# Side-chain recognition between an antibody Fv and SoxA

A surface that mixes opposite charges with nonpolar patches poses a problem of placement: a binder must cover the nonpolar groups while finding partners for the polar groups it takes out of water. Such a site lies on SoxA, an L-cysteine S-thiosulfotransferase subunit from Chlorobaculum tepidum, where lysines, arginines and glutamates sit beside loops bearing proline and aromatic residues.

The target sequence is: EVNYQALVDADVKAFQGFFRKEFPDVKLEDFGNGVYALDEDARKQWKEMEEFPPYELDVEAGKALFNKPFANGKSLASCFPNGGAVRGMYPYFDEKRKEVVTLEMAINECRVANGEKPYAWEKGDIARVSAYIASISRGQKVDVKVKSKAAYDAYMKGKKFFYAKRGQLNMSCSGCHMEYAGRHLRAEIISPALGHTTHFPVFRSKWGEIGTLHRRYAGCSNNIGAKPFAPQSEEYRDLEFFQTVMSNGLKYNGPASRK

The starting Fv is: VH: QLQLQESGPGLVKPSETLSLTCTVSGGSISDDWYYWGWIRQPPGKGLEWIGRIYYEGYTYYNPSLKSRVTISVDTSKNQFSLKLSSVTAADTAVYYCARTPYTSSGFFDYWGQGTLVTVSS VL: SYVLTQPPSVSVAPGQTARITCGGNDIGSRSVHWYQQPPGQAPVVVVYYDWDRPSGIPERFSGSNSGNTATLTISRVEAGDEAVYYCQVWDTSSKHYVFGGGTKLTVL

Predicted structure:
Amino acid sequence: EVNYQALVDADVKAFQGFFRKEFPDVKLEDFGNGVYALDEDARKQWKEMEEFPPYELDVEAGKALFNKPFANGKSLASCFPNGGAVRGMYPYFDEKRKEVVTLEMAINECRVANGEKPYAWEKGDIARVSAYIASISRGQKVDVKVKSKAAYDAYMKGKKFFYAKRGQLNMSCSGCHMEYAGRHLRAEIISPALGHTTHFPVFRSKWGEIGTLHRRYAGCSNNIGAKPFAPQSEEYRDLEFFQTVMSNGLKYNGPASRK
Amino acid sequence: QLQLQESGPGLVKPSETLSLTCTVSGGSISDDWYYWGWIRQPPGKGLEWIGRIYYEGYTYYNPSLKSRVTISVDTSKNQFSLKLSSVTAADTAVYYCARTPYTSSGFFDYWGQGTLVTVSS
Amino acid sequence: SYVLTQPPSVSVAPGQTARITCGGNDIGSRSVHWYQQPPGQAPVVVVYYDWDRPSGIPERFSGSNSGNTATLTISRVEAGDEAVYYCQVWDTSSKHYVFGGGTKLTVL
Repeated sequence: EVNYQALVDADVKAFQGFFRKEFPDVKLEDFGNGVYALDEDARKQWKEMEEFPPYELDVEAGKALFNKPFANGKSLASCFPNGGAVRGMYPYFDEKRKEVVTLEMAINECRVANGEKPYAWEKGDIARVSAYIASISRGQKVDVKVKSKAAYDAYMKGKKFFYAKRGQLNMSCSGCHMEYAGRHLRAEIISPALGHTTHFPVFRSKWGEIGTLHRRYAGCSNNIGAKPFAPQSEEYRDLEFFQTVMSNGLKYNGPASRK
Repeated sequence: QLQLQESGPGLVKPSETLSLTCTVSGGSISDDWYYWGWIRQPPGKGLEWIGRIYYEGYTYYNPSLKSRVTISVDTSKNQFSLKLSSVTAADTAVYYCARTPYTSSGFFDYWGQGTLVTVSS
Repeated sequence: SYVLTQPPSVSVAPGQTARITCGGNDIGSRSVHWYQQPPGQAPVVVVYYDWDRPSGIPERFSGSNSGNTATLTISRVEAGDEAVYYCQVWDTSSKHYVFGGGTKLTVL
């Protein structure tokens, strides 16, 4: 019988090894901090911002939304164990449905199952709820399992997506976030791909608001002249799954602020 | 109660465009948790998926039909539509509209009653 | 493209058990859904995700899925179960909803 987890663990070792070689002075656990792990001036500015983080009100609003009663008297709290400290459970491969389940999918599934209208996918209340859940889950270990052939197929689709060149600029996720990681693009430093998913949702200064990982995926697609996929599409959920598996052994550290 | 109802001409001439509309009542097509689809069934034969749409305009089509099919949404009327160009007698079928959850491995949980479209000169 | 194969017909006596198969390469790694289509009516889902039932579908409808075969089982068959039954999967590789050819259940 094929040991899919062992195949995936070998990929994780190679992926993380690439970044350890390219950034030998960066501790593995610090890759969740993105460019703040790479650049001392950015790190100092980030630490000052974290005294009054721009997402603080979004976390408070997310807590209120998490506990707000539905028409049937239940709430989002009814669907999630551990008081909502569940960021470390997501994403996972659902062996019954044969698909990747993200935190955002689980939030809207809870709402729909209880007769409530789903939140819009990319920003707003879904990102606020996600921010609350992330905030009470800080330090949970990234430990995504890939144990079945179906899970491995989803992982491989995400892997293929990550390395595939697309758009008018013929660029891939890996081109920017592995090959050009640490390089300057105008006033910004290109973040390494390792640890990308651990700190979402993010408040981006460019957005002026908190937003989801899949909103960032759509933005990156537009930047290279590629048409984005639908939010929470199979393509983006598989990409999140692959990226998060590559970060196994790191810790979840969202929500975060970014440029 | 969610209901889906197909409407459109029951007779279409060869080489012309088949055009159908599905009207959704008891629910909204602008729901982020659902896809909306078309399935057809030639008389006495099996079911064939045509395509699906997410209300913001993202589509997947059956590869065998994609060169001839367009699915679109009119959120102001709570409707979605099918156009199938260059029809032949082989396109004679009962056409169903249906809803499926926003999951990848979904199933069609609500179906319209179906409308027969005959392609004949 | 992915192919699902069903027998064209199955005949059972009332009160007996009907088993309708859906064959596909490695179908056990996919989620299989089953639809009942009575004559002249739209299909209705009777089993989804291999073995779950919608509200209103009797417990005598059940499903299984492993290896290369998914099976819809109808125990204590009644005359009202006479219909065509379709299996269906979503094929992630081709982005295609695939239906089997249908199985006509006849209750003798």

Numbering runs sequentially along each chain and follows no antibody scheme. Binder residues are marked VH or VL, and unmarked residues belong to SoxA. Each candidate is made from the parent, the best design so far, and is compared with it. All structures and binding effects here come from computation, not from measurement.

1. VH S104Q, in CDR-H3, leaves predicted binding essentially unchanged. The serine side chain hydrogen-bonds to Glu99 and Arg237. Glutamine gives up those bonds but keeps the backbone hydrogen bond to Glu99 and still lies against Glu99 and Glu234. Elsewhere, VL Asp26 loses its salt bridge to Lys149, while VH Asp32 gains a hydrogen bond to the Ala120 backbone, so gains and losses may roughly cancel. The parent keeps its serine.

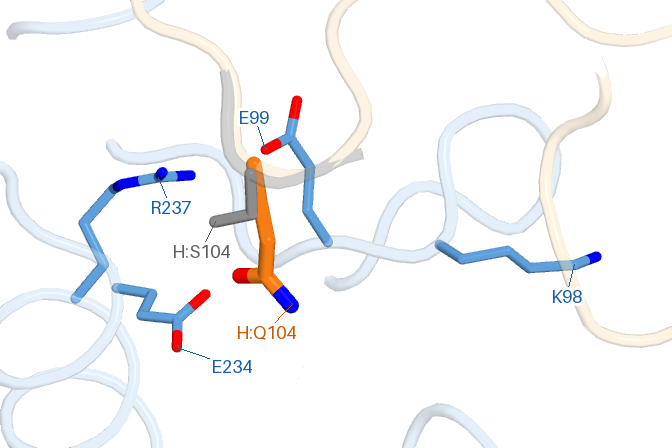
VH S104Q is shown with Glu99, Glu234 and Arg237, with the old side chain gray, the new one orange and the target residues blue. The close-ups each come from a single predicted structure, whose polar contacts are dashed; the description keeps to bonds found in a majority of the models.

2. VH W33F, in CDR-H1, brings a large predicted loss. The parent's tryptophan spans a patch formed by Met105, Asn108, Glu109 and Val112 on a helix and by Pro118 and Trp121 on a loop. With phenylalanine, the Fv cannot be placed reliably on the target. The smaller ring probably covers too little of this patch, and the replacement is dropped.

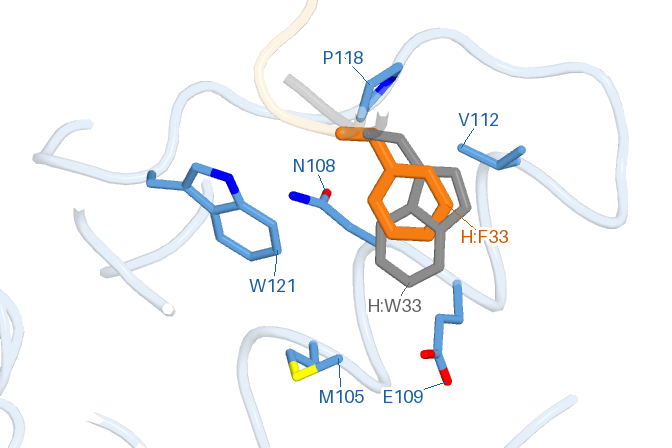
VH W33F is shown among Met105, Val112, Pro118 and Trp121.

3. With VL D52Q, in CDR-L2, predicted binding is greatly reduced. The aspartate forms a salt bridge with Lys96, which a neutral amide cannot reproduce. Loss of that charge pair is a plausible cause, although the candidate's pose is too uncertain for its contacts to be read. Aspartate stays.

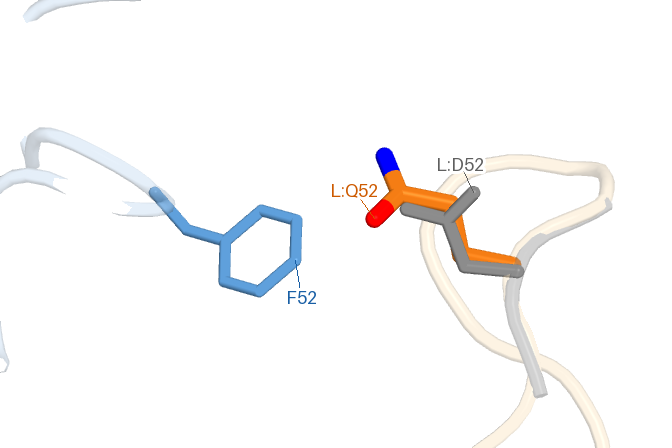
VL D52Q is shown near SoxA Phe52, with the parent laid onto the new pose.

4. A large predicted loss follows VH S105V, in CDR-H3. The serine hydroxyl hydrogen-bonds to the backbone of Arg97, whereas valine has no hydroxyl and rests against Glu99. The neighbouring VH Ser104 also loses its hydrogen bonds and packing with Glu99, and VL Asp26 comes close to the like-charged Asp153. A new salt bridge from VL Asp50 to Lys98 apparently cannot offset this disturbance, and the parent is retained.

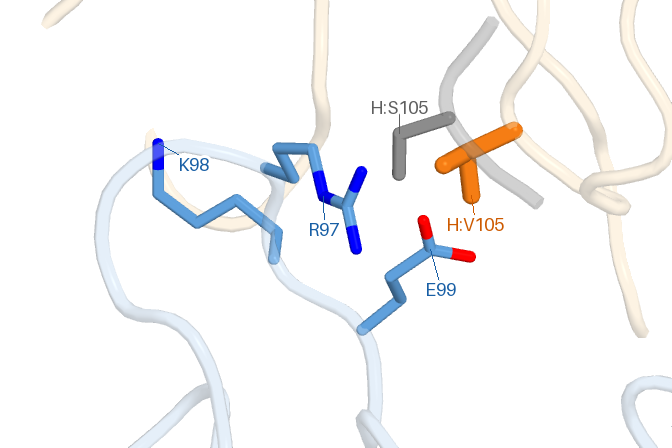
VH S105V is shown beside Arg97, Lys98 and Glu99.

5. VL S31R, in CDR-L1, sharply reduces predicted binding. The serine hydrogen-bonds to the backbone of Lys96 and Arg97, while the arginine candidate has no dependable pose. A long, positive side chain is likely to be both crowded and repelled so close to this basic loop. The replacement is set aside.

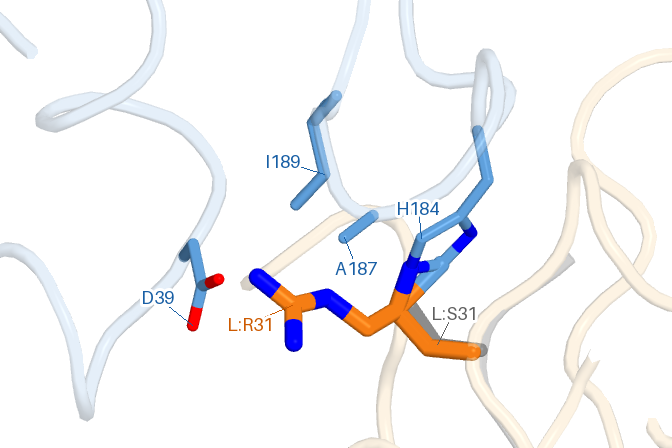
VL S31R is shown with SoxA Asp39, His184, Ala187 and Ile189, with the parent superimposed on the new pose.

6. VH S105T improves predicted binding. Threonine preserves the serine's hydrogen bond to the Arg97 backbone. Elsewhere, VL Thr92 trades packing against Glu234 for a hydrogen bond to it and comes into contact with Lys157, while VH Ser104 packs less closely against Glu99. Threonine and valine have nearly the same shape, so their opposite outcomes point to the hydroxyl as the group that matters. The advantage over serine is less clear, though the added methyl may steady the loop. This candidate becomes the parent.

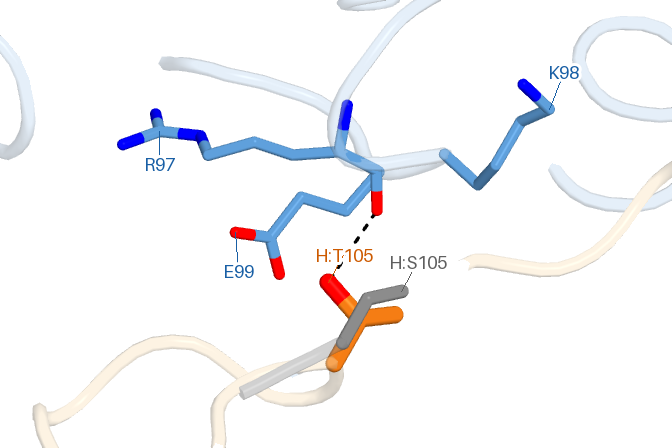
VH S105T is shown next to Arg97, Lys98 and Glu99.

7. The paired replacement VH W33K/VL W51S gives a large predicted loss. In the parent, VH Trp33 covers the patch around Met105, Val112 and Trp121, whereas VL Trp51, in CDR-L2, only grazes Lys96. No trustworthy pose emerges for the candidate. Removal of the extensively packed VH ring is the likelier cause, but the pair does not separate the effects. Neither replacement is kept.

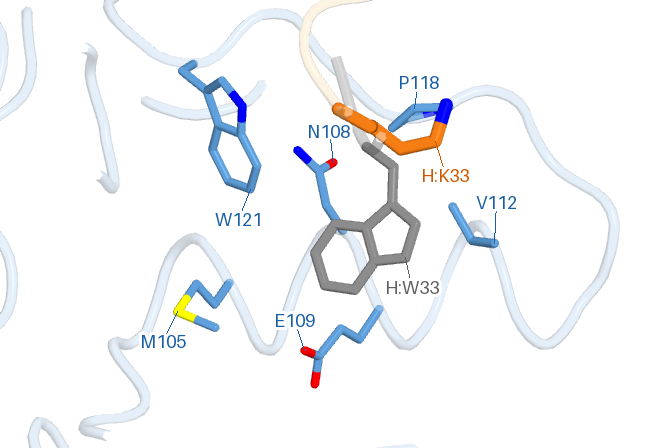
VH W33K is shown with Met105, Glu109, Val112, Pro118 and Trp121.

8. For VH T103R/VL W51D, the result is a predicted gain. VH Thr103, in CDR-H3, simply rests against Glu99. Arginine keeps that contact and forms salt bridges with Glu99 and Glu109, although it also lies against the like-charged Arg97. On VL, aspartate turns a marginal contact with Lys96 into a salt bridge, alongside the one from VL Asp52. The new charge pairs appear to outweigh any repulsion, but neither replacement can be credited alone. Both pass into the new parent.

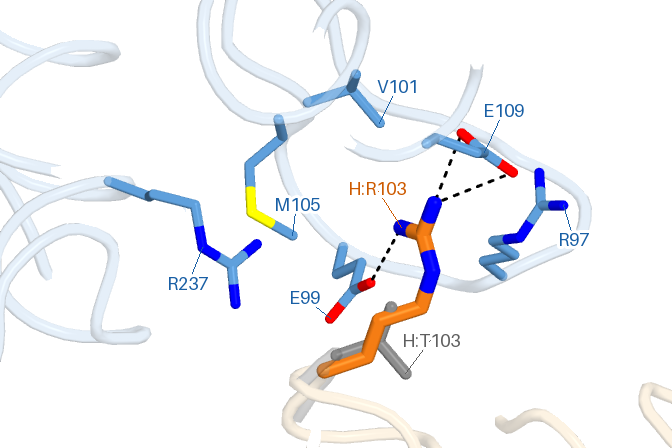
VH T103R is shown among Arg97, Glu99, Glu109 and Arg237.

9. Predicted binding is greatly reduced by VH W33N. A small polar amide takes the place of the indole that reaches from the Met105 helix to Pro118 and Trp121, and the modelled complex becomes unreliable. Together with the phenylalanine and lysine candidates, this suggests that the patch needs a broad, largely nonpolar face. Tryptophan remains.

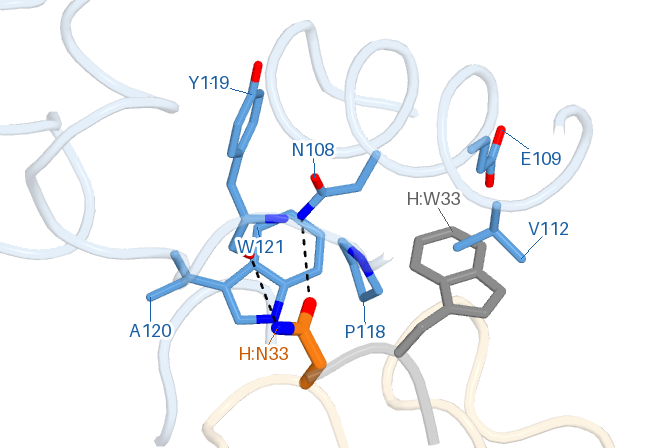
VH W33N is shown with Asn108, Glu109, Val112, Pro118 and Trp121.

10. VL T92Y, in CDR-L3, produces a predicted loss. Threonine touches Lys157 and hydrogen-bonds to Glu234, while tyrosine lies against both without making that bond. VL Lys95 also loses its salt bridge to Glu234, and VL Tyr49 its packing against Lys96. The bulky ring seems to disrupt polar pairing around Glu234, at a cost that new contacts, including a hydrogen bond from VH Thr105 to Glu99, do not repay. The parent stands.

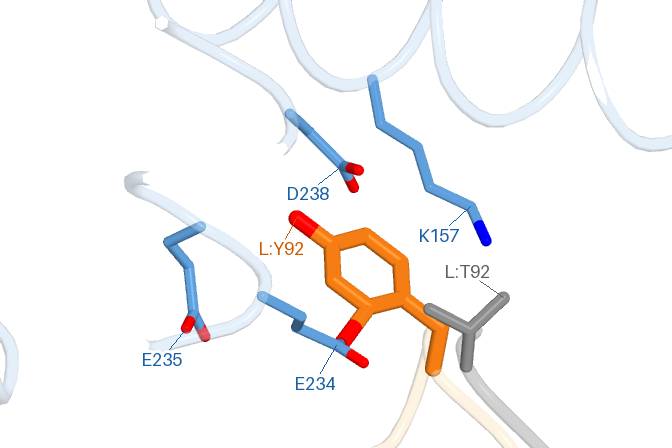
VL T92Y is shown beside Lys157, Glu234, Glu235 and Asp238.

11. VL T92S yields a slight predicted gain. Serine keeps both the contact with Lys157 and the hydrogen bond to Glu234, consistent with a preference for a hydroxyl on a short side chain. Since the contacts are the same as threonine's, they do not explain the small advantage. Serine is carried forward into the parent.

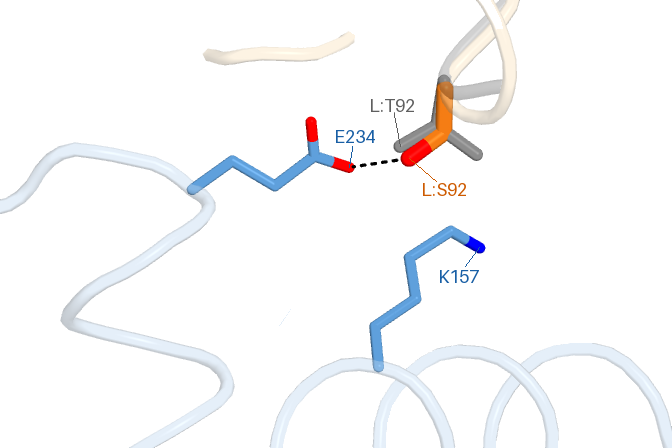
VL T92S is shown with Lys157 and Glu234.

12. With VH Y58L, in CDR-H2, the predicted loss is large. The tyrosine lies along Phe229, Ala230 and Pro231. Leucine still meets Phe229 and Ala230 but no longer reaches the proline. VH Tyr54 gains contact with Ala230, while VL Tyr49 loses a backbone hydrogen bond to Lys96. A flat ring probably fits the Phe229 loop better than a branched aliphatic group does, and tyrosine is retained.

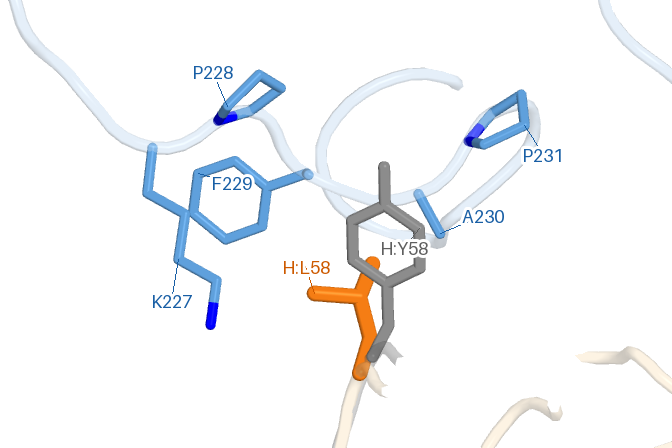
VH Y58L is shown against the SoxA loop from Lys227 to Pro231.

13. VH Y102F, in CDR-H3, reduces predicted binding. Phenylalanine preserves the ring's packing against Trp121 and Gln232 but lacks the hydroxyl that bonds to the Pro231 backbone. VH Tyr58 also loses touch with Pro231, while VH Asp32 and VH Tyr54 gain contacts with Ala120 and Trp121, respectively. The hydrogen bond appears to supply something that this added packing does not. The replacement is not kept.

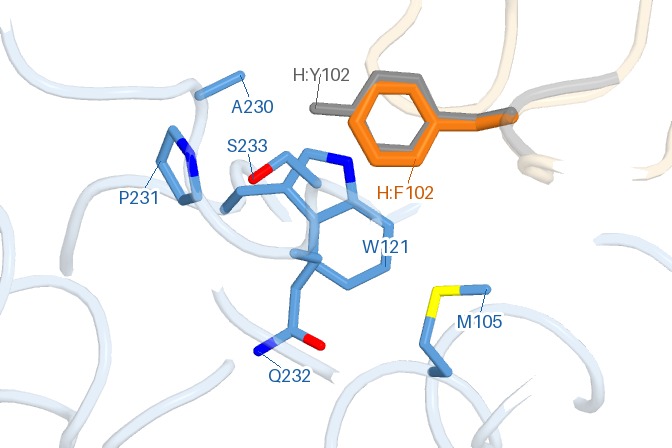
VH Y102F is shown with Trp121, Pro231 and Gln232.

14. A predicted loss accompanies VH Y58I. Isoleucine touches only Ala230, giving up the tyrosine's contacts with Phe229 and Pro231, although VH Tyr102 now packs against that proline. This again suggests a preference for a ring here. Isoleucine costs less than leucine despite covering less of the loop, a difference its own contacts do not explain. The parent is retained.

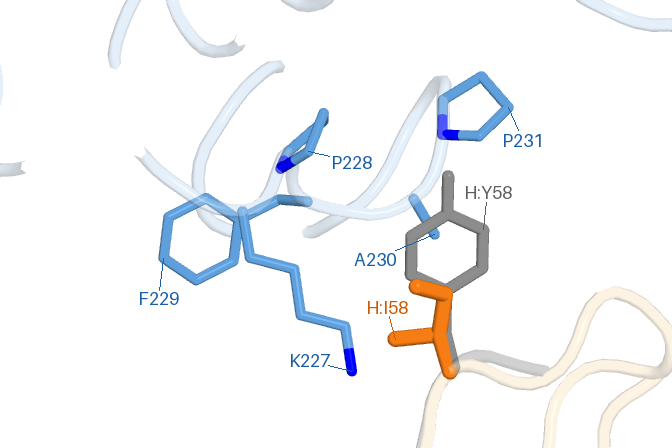
VH Y58I is shown beside Phe229, Ala230 and Pro231.

The best design of the series carries VH T103R/S105T and VL W51D/T92S. Its predicted binding is greatly improved over that of the starting Fv, and its interface is modelled with confidence.

Its sequence is: VH: QLQLQESGPGLVKPSETLSLTCTVSGGSISDDWYYWGWIRQPPGKGLEWIGRIYYEGYTYYNPSLKSRVTISVDTSKNQFSLKLSSVTAADTAVYYCARTPYRSTGFFDYWGQGTLVTVSS VL: SYVLTQPPSVSVAPGQTARITCGGNDIGSRSVHWYQQPPGQAPVVVVYYDDDRPSGIPERFSGSNSGNTATLTISRVEAGDEAVYYCQVWDSSSKHYVFGGGTKLTVL

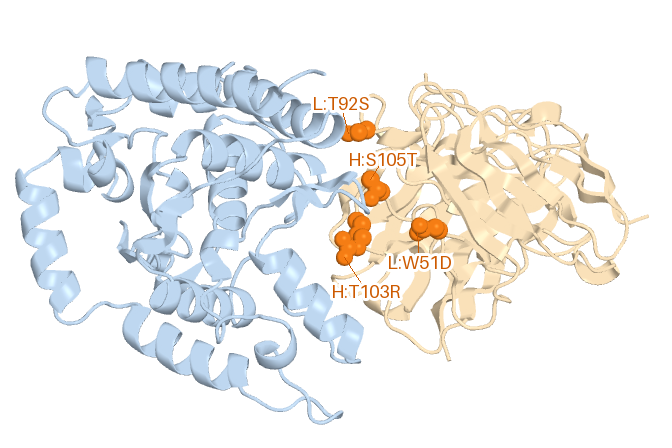
The whole final complex is shown with SoxA in pale blue, the Fv in pale orange and the side chains that differ from the start as orange spheres.

For this site, the predictions favor an interface carried by VH aromatic residues. Tryptophan at VH 33 covers the patch between the Met105 helix and Trp121, tyrosine at VH 58 lies along Phe229 to Pro231, and tyrosine at VH 102 combines ring packing with a hydrogen bond to the target backbone.

Around these, they favor short hydroxyl side chains and complementary charges. Serine at VL 31 and threonine at VH 105 meet the backbone of the Lys96 and Arg97 loop, and serine at VL 92, narrowly preferred to threonine, meets Glu234. Aspartate at VL 52 pairs with Lys96. Arginine at VH 103, facing Glu99 and Glu109, and aspartate at VL 51, facing Lys96, are favored as a combination. VH 104 accepts either serine or glutamine.

The predictions argue against shrinking the VH aromatic residues, removing the hydroxyl at VH 102 or VH 105, neutralizing VL 52, and placing a bulky side chain at VL 31 or VL 92.